Substitution series in a nanobody against a Kangiellaceae DUF2288 domain-containing protein

The target is a DUF2288 domain-containing protein from Kangiellaceae.

Target sequence: MNKDKDSQQNDLEQKTDSFTQLTPREELVAKLNGETAIVAWKEIERFFAKGNLLLIDQDVDLINCAADLSLDNAEEIKPLIDSEKIQRMPMEFVKENCKPETEFWTVVVAPYILSQLKK

Starting nanobody (numbered sequentially, not by an antibody scheme): EVQVVESGGGLVQPGGSLRLSCAASGFSSSSFIFWFGWYRQAPGNQHERVAIIRLLDRTEYPDSVKGRFTISRDNAKNTGYLQMNSLKSEDTAVYYCAAGDSSSEEDGYWGQGTQVTVSS

Predicted complex (target, then binder):
């Protein structure tokens, strides 16, 4: 006996299509937002020397940028790199802006540390 | 100008090891190398990718080398590496490094190649 009326309960899938659940990206964004911290330059300076410290332009949404990097969304990240809104922390920026106590919004996307100058 | 230069090839006995290096230069100091890839070509064959490493150090290997070859990178030096262990005669090939500043492997910058020969 074919169960056409019961096997095709697609019109009743509204409970499986609940829109109150976070998508995987939304869960990642919430996690990264909770892991974002204010840290002083002296605490992240060692990652500058390793080439793993990223400077994120103040016009960029730090958490969405971190999520895109974490998801390996190179198509979203490439334009930001090409426009220098994401870059490896430049020596010039360090010279002009970084004292030991200078504060950054910081989030880790291993092996990188994303940092955004706190003003 | 972007340049990619391989080194570390040579003659090795079966079961031996070699470490290849891939020095990338000419990229902007603020730019990222999105990936390093190692490819090989034996005479009469097409390229085979044997390893790739991407921005978050995520790696991929074909089954032919998985467990024996390890790709790595040093972001401070803009250098990629291929550690080749337990080498077999079928690993004999010219090994090429490529690196790219976009997600496309077709737009990568390629080196001239380094010979690896595995024989008694």
């Amino acid at each position: 006996m074919n169960k056409d009326k019961d096997s095709q309960q697609n019109d009743l899938e509204q409970k499986t299509d609940s829109f109150t659940q976070l998508t995987p990206r939304e869960e990642l964004v919430a996690k990264l937002n909770g892991e974002t911290a204010i840290v002083a330059w002296k605490e992240i300076e060692r990652f500058f020397a390793k080439g793993n410290l990223l400077l994120i332009d103040q016009d960029v949404d730090l958490i969405n940028c971190a999520a895109d990097l974490s998801l390996d969304n190179a198509e979203e990240i490439k334009p930001l790199i090409d426009s220098e809104k994401i870059q490896r922390m430049p020596m010039e920026f360090v010279k002009e802006n970084c004292k030991p106590e200078t504060e950054f919004w910081t989030v880790v996307v291993a092996p990188y540390i994303l940092s955004q100058l706190k003003k | 100008e972007v340049q990619v230069v391989e080194s570390g090839g040579g003659l090795v006995q079966p079961g031996g090891s070699l470490r290849l290096s891939c020095a990338a230069s000419g990229f902007s100091s603020s730019s990222f190398i999105f990936w390093f890839g190692w490819y090989r070509q034996a005479p009469g064959n097409q390229h085979e990718r044997v390893a790739i490493i991407r921005l978050l150090d995520r790696t991929e290997y074909p089954d032919s080398v998985k467990g024996r070859f390890t790709i790595s990178r040093d972001n401070a030096k803009n250098t990629g590496y291929l550690q080749m262990n337990s080498l077999k005669s079928e690993d004999t090939a010219v090994y090429y490094c490529a690196a790219g500043d976009s997600s496309s492997e077709e737009d990568g910058y390629w080196g001239q190649g380094t010979q690896v020969t595995v024989s008694s």

All structures and outcomes described here are computed predictions, and none has been verified by measurement.

The first substitution, D to L at position 57 in CDR2, is predicted to destabilize the complex. Binder D57 only grazes target P111, and the leucine mutant cannot be placed reliably on the target. A polar side chain may suit this lightly engaged position, although so faint a contact explains little. The starting sequence remains the working design.

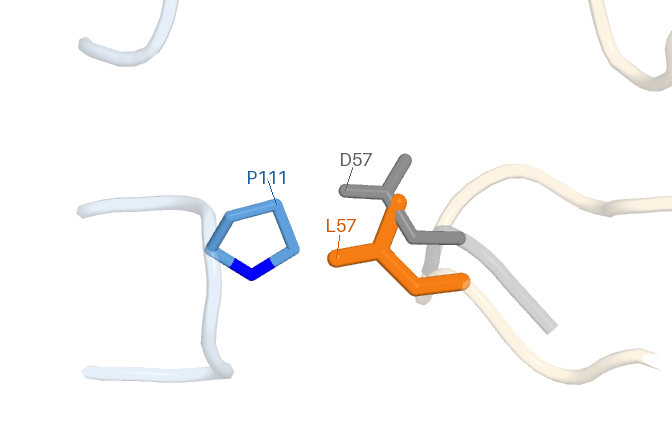
D to L at position 57 beside target P111, with the old side chain in gray, the new one in orange and the target in blue. Here and below, any dashes link polar atoms that lie close in one sampled model; a bond that most other predictions lack is treated as absent in the text.

With S to T at position 30 in CDR1 and L to F at position 56 in CDR2, the modelled grip on the target is far looser. Binder S30 lies against target Q87 and shares a backbone hydrogen bond with R88, while binder L56 nestles among target L69, S70, V109 and Y112. The mutant has no dependable binding geometry. A rigid ring may crowd the leucine's site, but this pair alone cannot assign blame, and it is dropped.

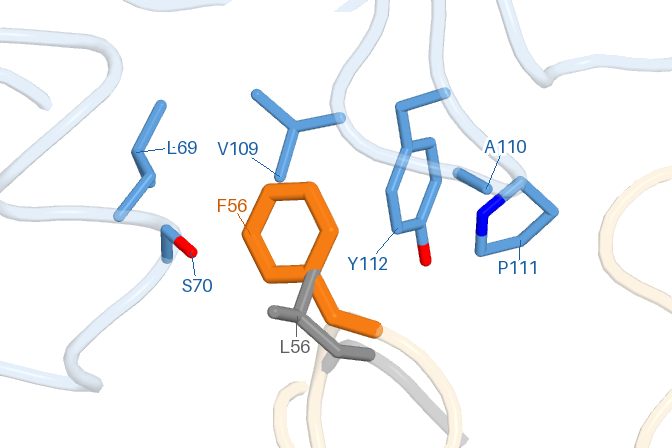
L to F at position 56, with target L69, S70, V109 and Y112.

Compared with the working design, S to T at position 30 alone is predicted to bind better. Threonine preserves the contact with target Q87 and the backbone bond to R88, and it also reaches P90, plausibly through its extra methyl group. The substitution is carried forward, and it points to phenylalanine at position 56 as the liability in the preceding pair.

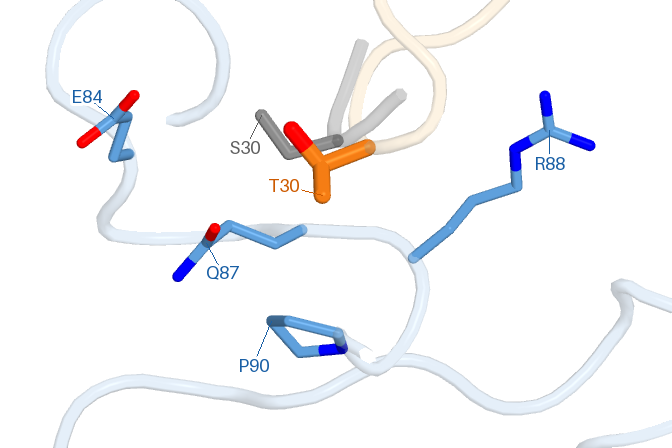
S to T at position 30, with target E84, Q87, R88 and P90.

Owing to T to Y at position 30, the computed complex weakens greatly. Threonine fits against target Q87 and P90 with its backbone bonded to R88, whereas the tyrosine mutant finds no convincing placement. Where the two backbones run this close, there is probably too little room for an aromatic ring. The binder keeps T30.

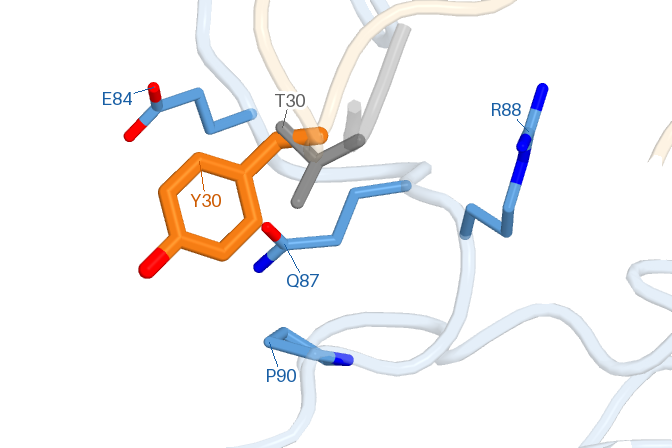
T to Y at position 30, with target E84, Q87, R88 and P90.

Were the binder to take on F to I at position 34 in CDR1, the expected result would be a large loss of binding. The phenylalanine rests against K78 and I81 on a target helix, and the mutant's position is too uncertain to assign contacts. The shorter isoleucine may fail to supply helix contact that this design depends on. The working design is unchanged.

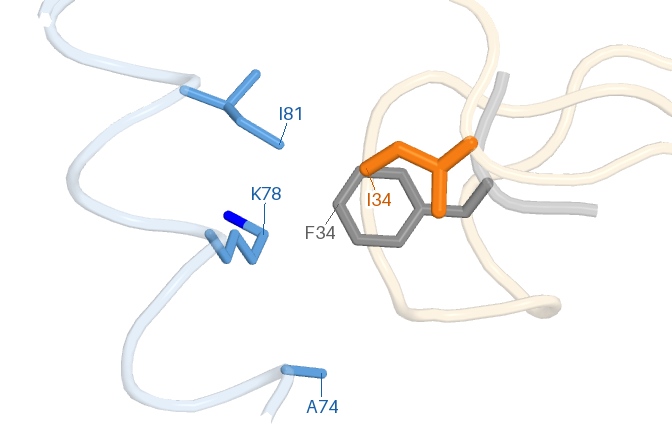
F to I at position 34, with target A74, K78 and I81.

Consider L to F at position 55 in CDR2, which is predicted to hurt binding. Both residues hydrogen bond through their backbone to target Y112, and the ring adds contact with target L69 and Y112. Elsewhere, however, binder L56 loses target L69, binder F32 loses target Q87, and binder A76 loses target K50. The ring seems to displace its neighbor and shift the wider interface, and L55 is retained.

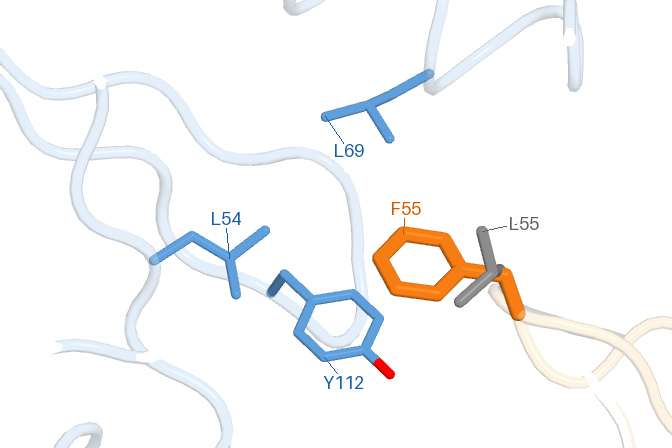
L to F at position 55, with target L54, L69 and Y112.

The substitution S to F at position 103 in CDR3 stabilizes the modelled complex. Serine only brushes target A74, whereas phenylalanine lies against both A74 and I77. A large nonpolar side chain apparently covers a hydrophobic patch of helix that serine leaves exposed. F103 joins T30 in the working design.

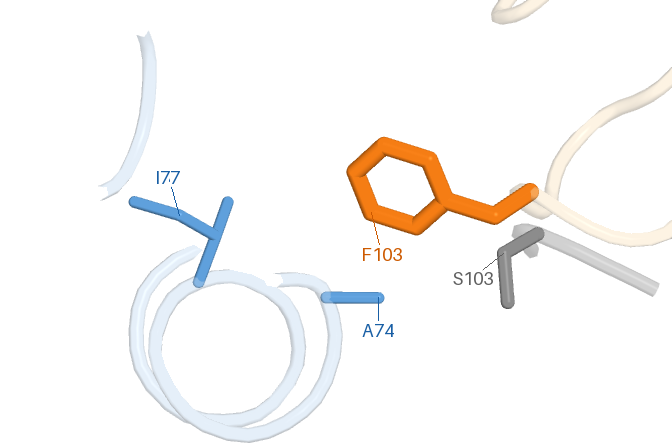
S to F at position 103, with target A74 and I77.

The mutant combining L to M at position 55 with D to S at position 57 has a far looser predicted grip. Methionine keeps the backbone bond to target Y112 but loses the packing that leucine makes with that ring in the working design. Binder D57 now rests against target P111, while serine makes no lasting contact. Either loss could matter, and neither substitution is kept.

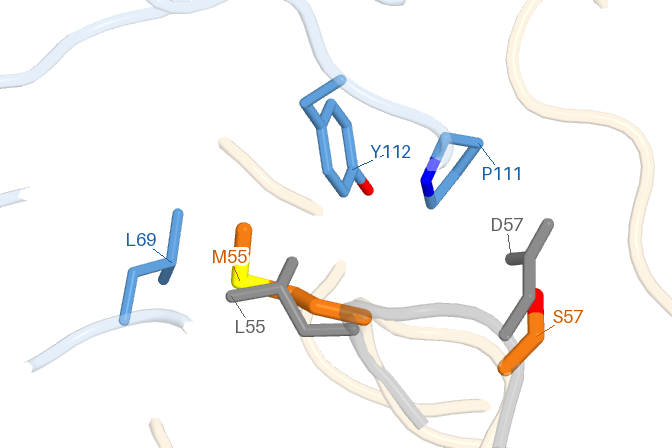
L to M at position 55 and D to S at position 57, with target L69, P111 and Y112.

Against the working design, F to V at position 103 is computed to bind worse. Valine still meets target A74 but no longer reaches I77, and a contact gained between binder F34 and target K78 does not make up the difference. Hydrophobicity without reach appears insufficient here, and F103 stays.

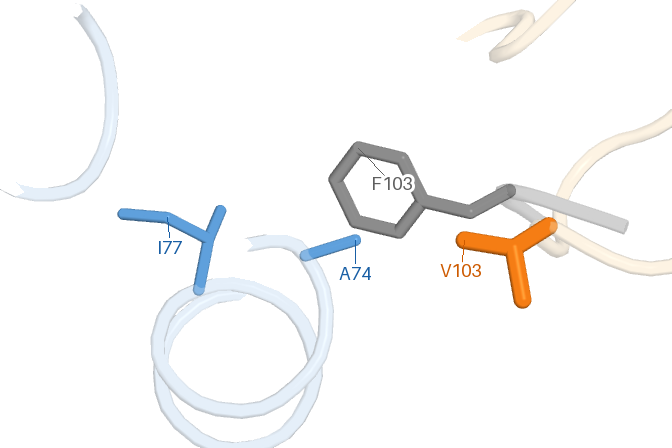
F to V at position 103, with target A74 and I77.

With S to Y at position 29 in CDR1, the predicted complex weakens markedly. The serine's backbone hydrogen bond to target R88 gives way to tyrosine contacts with target P90 and M91, and binder F103 picks up target K78. Accommodating the ring may distort the loop at a cost that the new contacts cannot repay. The binder keeps S29.

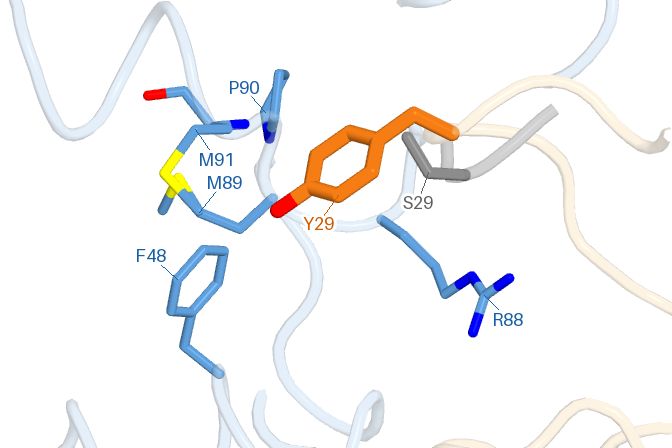
S to Y at position 29, with target F48, R88, M89, P90 and M91.

Were the binder to carry S to P at position 29 instead, essentially no change in binding would be expected. Proline also gives up the hydrogen bond and only skims target R88. That bond therefore looks dispensable, which makes bulk the likelier problem with tyrosine. Proline offers no clear advantage and is not adopted.

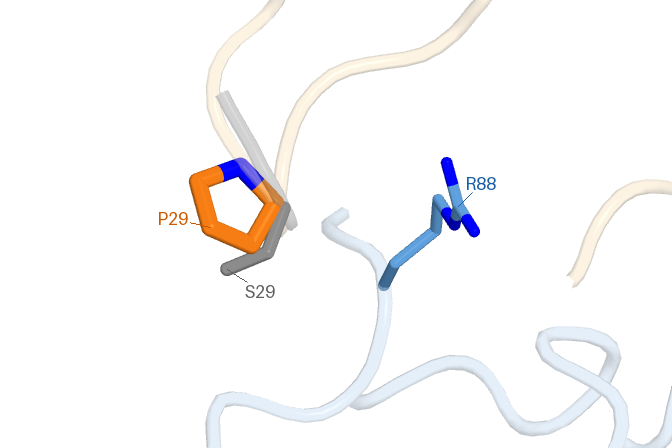
S to P at position 29, with target R88.

Next is F to L at position 34 together with L to V at position 56, a pair that hurts modelled binding. At position 34, firm contact with target I81 becomes marginal. Valine at position 56 holds on to target L69 but loses S70, V109 and Y112. Although binder F103 gains target K78, the smaller side chains probably leave space unfilled. Their effects cannot be separated, and both are set aside.

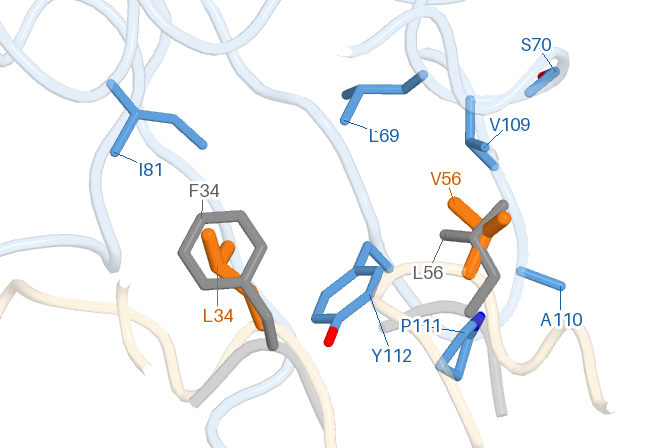
F to L at position 34 and L to V at position 56, with target L69, S70, I81, V109 and Y112.

Together, F to L at position 32 in CDR1 and F to I at position 34 are predicted to stabilize the complex greatly. Binder F32 contacts target L54, I81, I86, Q87 and R88; leucine keeps L54 and R88, releases the others and adds Y112. Binder I34 scarcely meets target I81, but binder F103 now extends over target K78 and I81. This handover of the helix may explain why the previously damaging isoleucine is tolerated. Both substitutions enter the working design, though this mutant cannot apportion the credit.

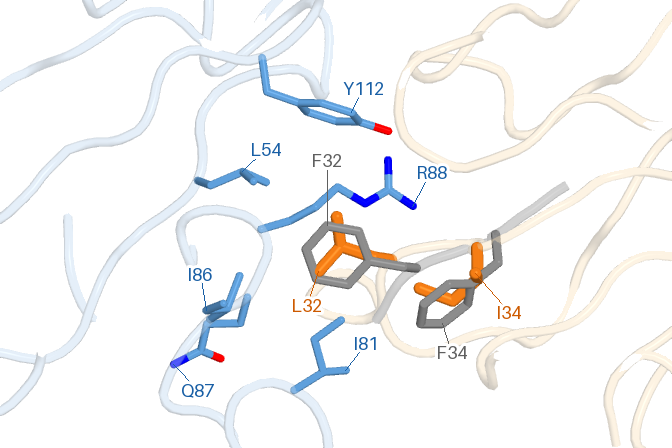
F to L at position 32 and F to I at position 34, with target L54, I81, I86, Q87, R88 and Y112.

In this new background, S to Y at position 29 gives a far looser computed grip. Serine now has only glancing contact with target R88, so there is no hydrogen bond here to lose. Tyrosine settles against target P90 while binder L32 loses target Y112, again suggesting that the ring disturbs the seating of CDR1. The substitution is dropped.

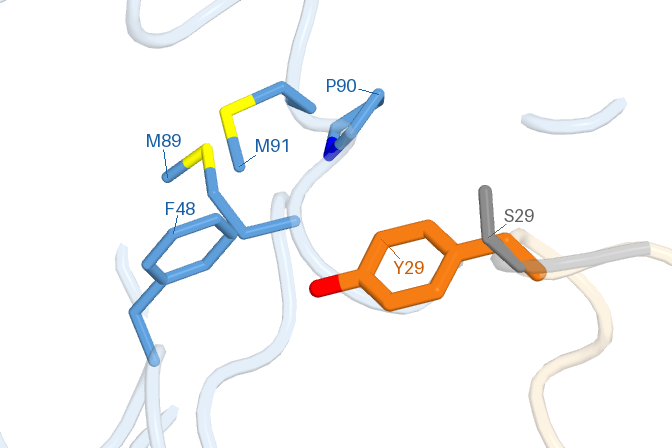
S to Y at position 29, with target F48, M89, P90 and M91.

Relative to the working design, T to S at position 30 with L to P at position 56 is predicted to bind about equally well. Serine keeps target P90 and the backbone bond to R88 but loses Q87. Proline, like the leucine it replaces, meets target L69, V109 and Y112. Binder R58 gains packing against target D72, while binder L32 loses target Y112. Gains and losses may cancel, so neither substitution is shown to be neutral alone, and the pair is not kept.

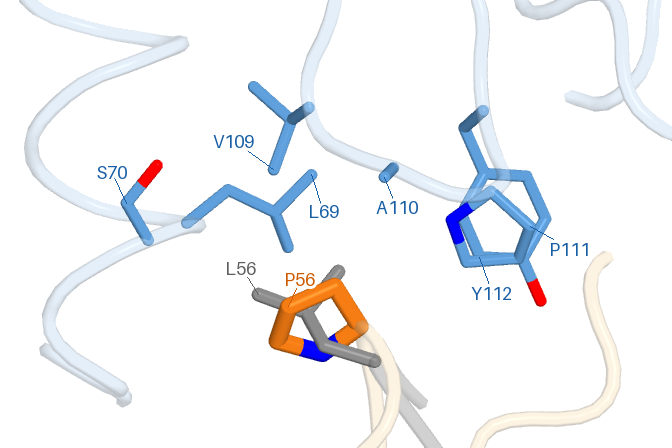
L to P at position 56, with target L69, S70, V109 and Y112.

After I to F at position 34, the modelled complex is about as stable as before. The ring restores contact with target I81 while binder F103 loses it, suggesting that the two can stand in for each other. Because this reversal leaves L32 in place at no evident cost, the earlier large gain is attributable mainly to position 32. The working design retains I34.

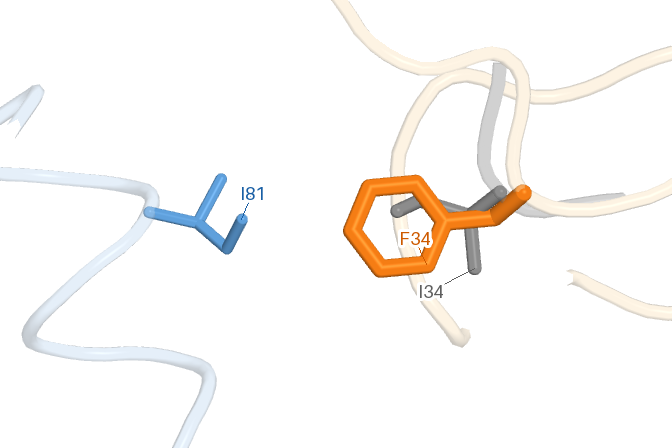
I to F at position 34, with target I81.

Were the binder to take on F to M at position 103, a loss of binding would be expected. Phenylalanine spans target A74, K78 and I81, whereas methionine misses I81. Binder R58 gains a hydrogen bond to the backbone of target L69 and packing against D72, without offsetting the loss. As with valine, the likely shortcoming is poorer coverage of the helix, and F103 stays.

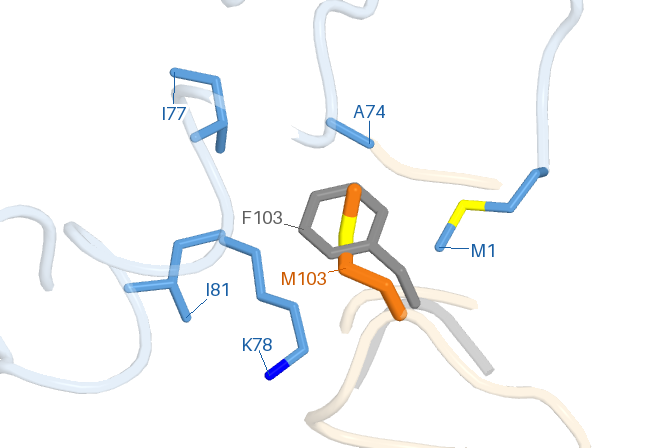
F to M at position 103, with target A74, I77, K78 and I81.

Consider R to K at position 58 in CDR2, which leaves predicted binding about the same. Arginine hydrogen bonds to the backbone of target S70 and forms a salt bridge with D72, while lysine makes only slight contact with D72. The lost contacts do not explain the neutral result, although exposed polar interactions often contribute little because water competes for them. The binder keeps R58.

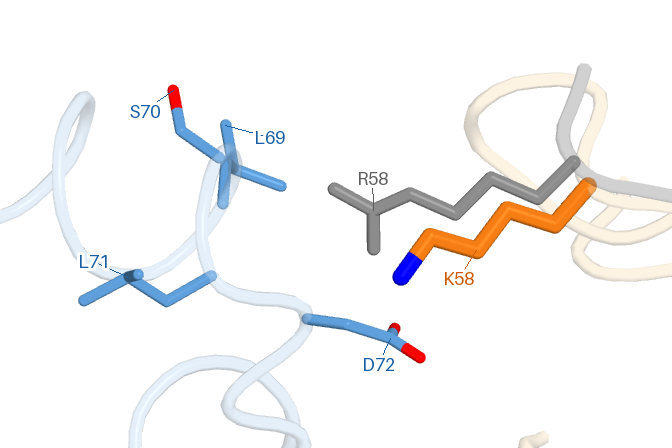
R to K at position 58, with target L69, S70, L71 and D72.

The best design of the series carries S to T at position 30, F to L at position 32, F to I at position 34 and S to F at position 103. It is predicted to bind far better than the starting nanobody, and its interface is modelled with confidence.

Final sequence: EVQVVESGGGLVQPGGSLRLSCAASGFSSTSLIIWFGWYRQAPGNQHERVAIIRLLDRTEYPDSVKGRFTISRDNAKNTGYLQMNSLKSEDTAVYYCAAGDSFSEEDGYWGQGTQVTVSS

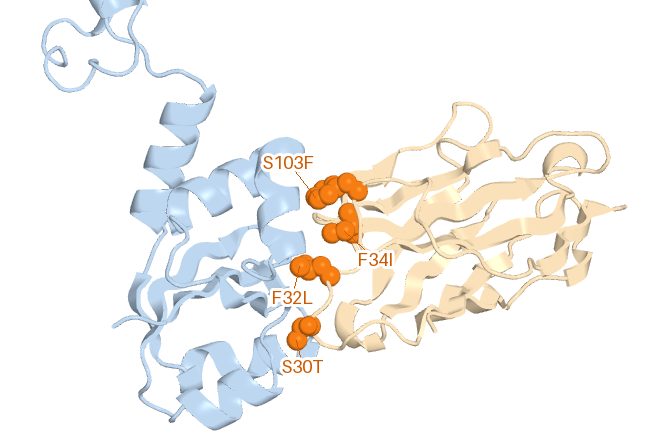
The whole final complex, with the target in pale blue, the binder in pale orange and side chains that differ from the start as orange spheres.

The predictions favor a binder with modestly sized side chains in CDR1 and a broad one in CDR3. Threonine suits position 30, where it meets target Q87 and P90 and pairs its backbone with R88. Leucine is preferred to phenylalanine at position 32, against target L54, R88 and Y112. At position 103, phenylalanine covers the target helix at A74, K78 and I81 and is favored over serine, valine and methionine. Once binder L32 and F103 are present, position 34 accepts either isoleucine or phenylalanine.

In CDR2, the predictions favor leucines at positions 55 and 56 against the surface formed by target L69, V109 and Y112, and aspartate at position 57 beside target P111. Proline at position 56 is tolerated in the one pairing examined, and position 58 accepts arginine or lysine. Binder framework residues N75, A76 and N78 supply hydrogen bonds to target K50, N52, R88 and Y112, although no mutant tests their importance. The predictions disfavor tyrosine at positions 29 and 30, phenylalanine at positions 55 and 56, and leucine at position 57. Added bulk is best avoided where its new contacts come at the expense of the surrounding interface.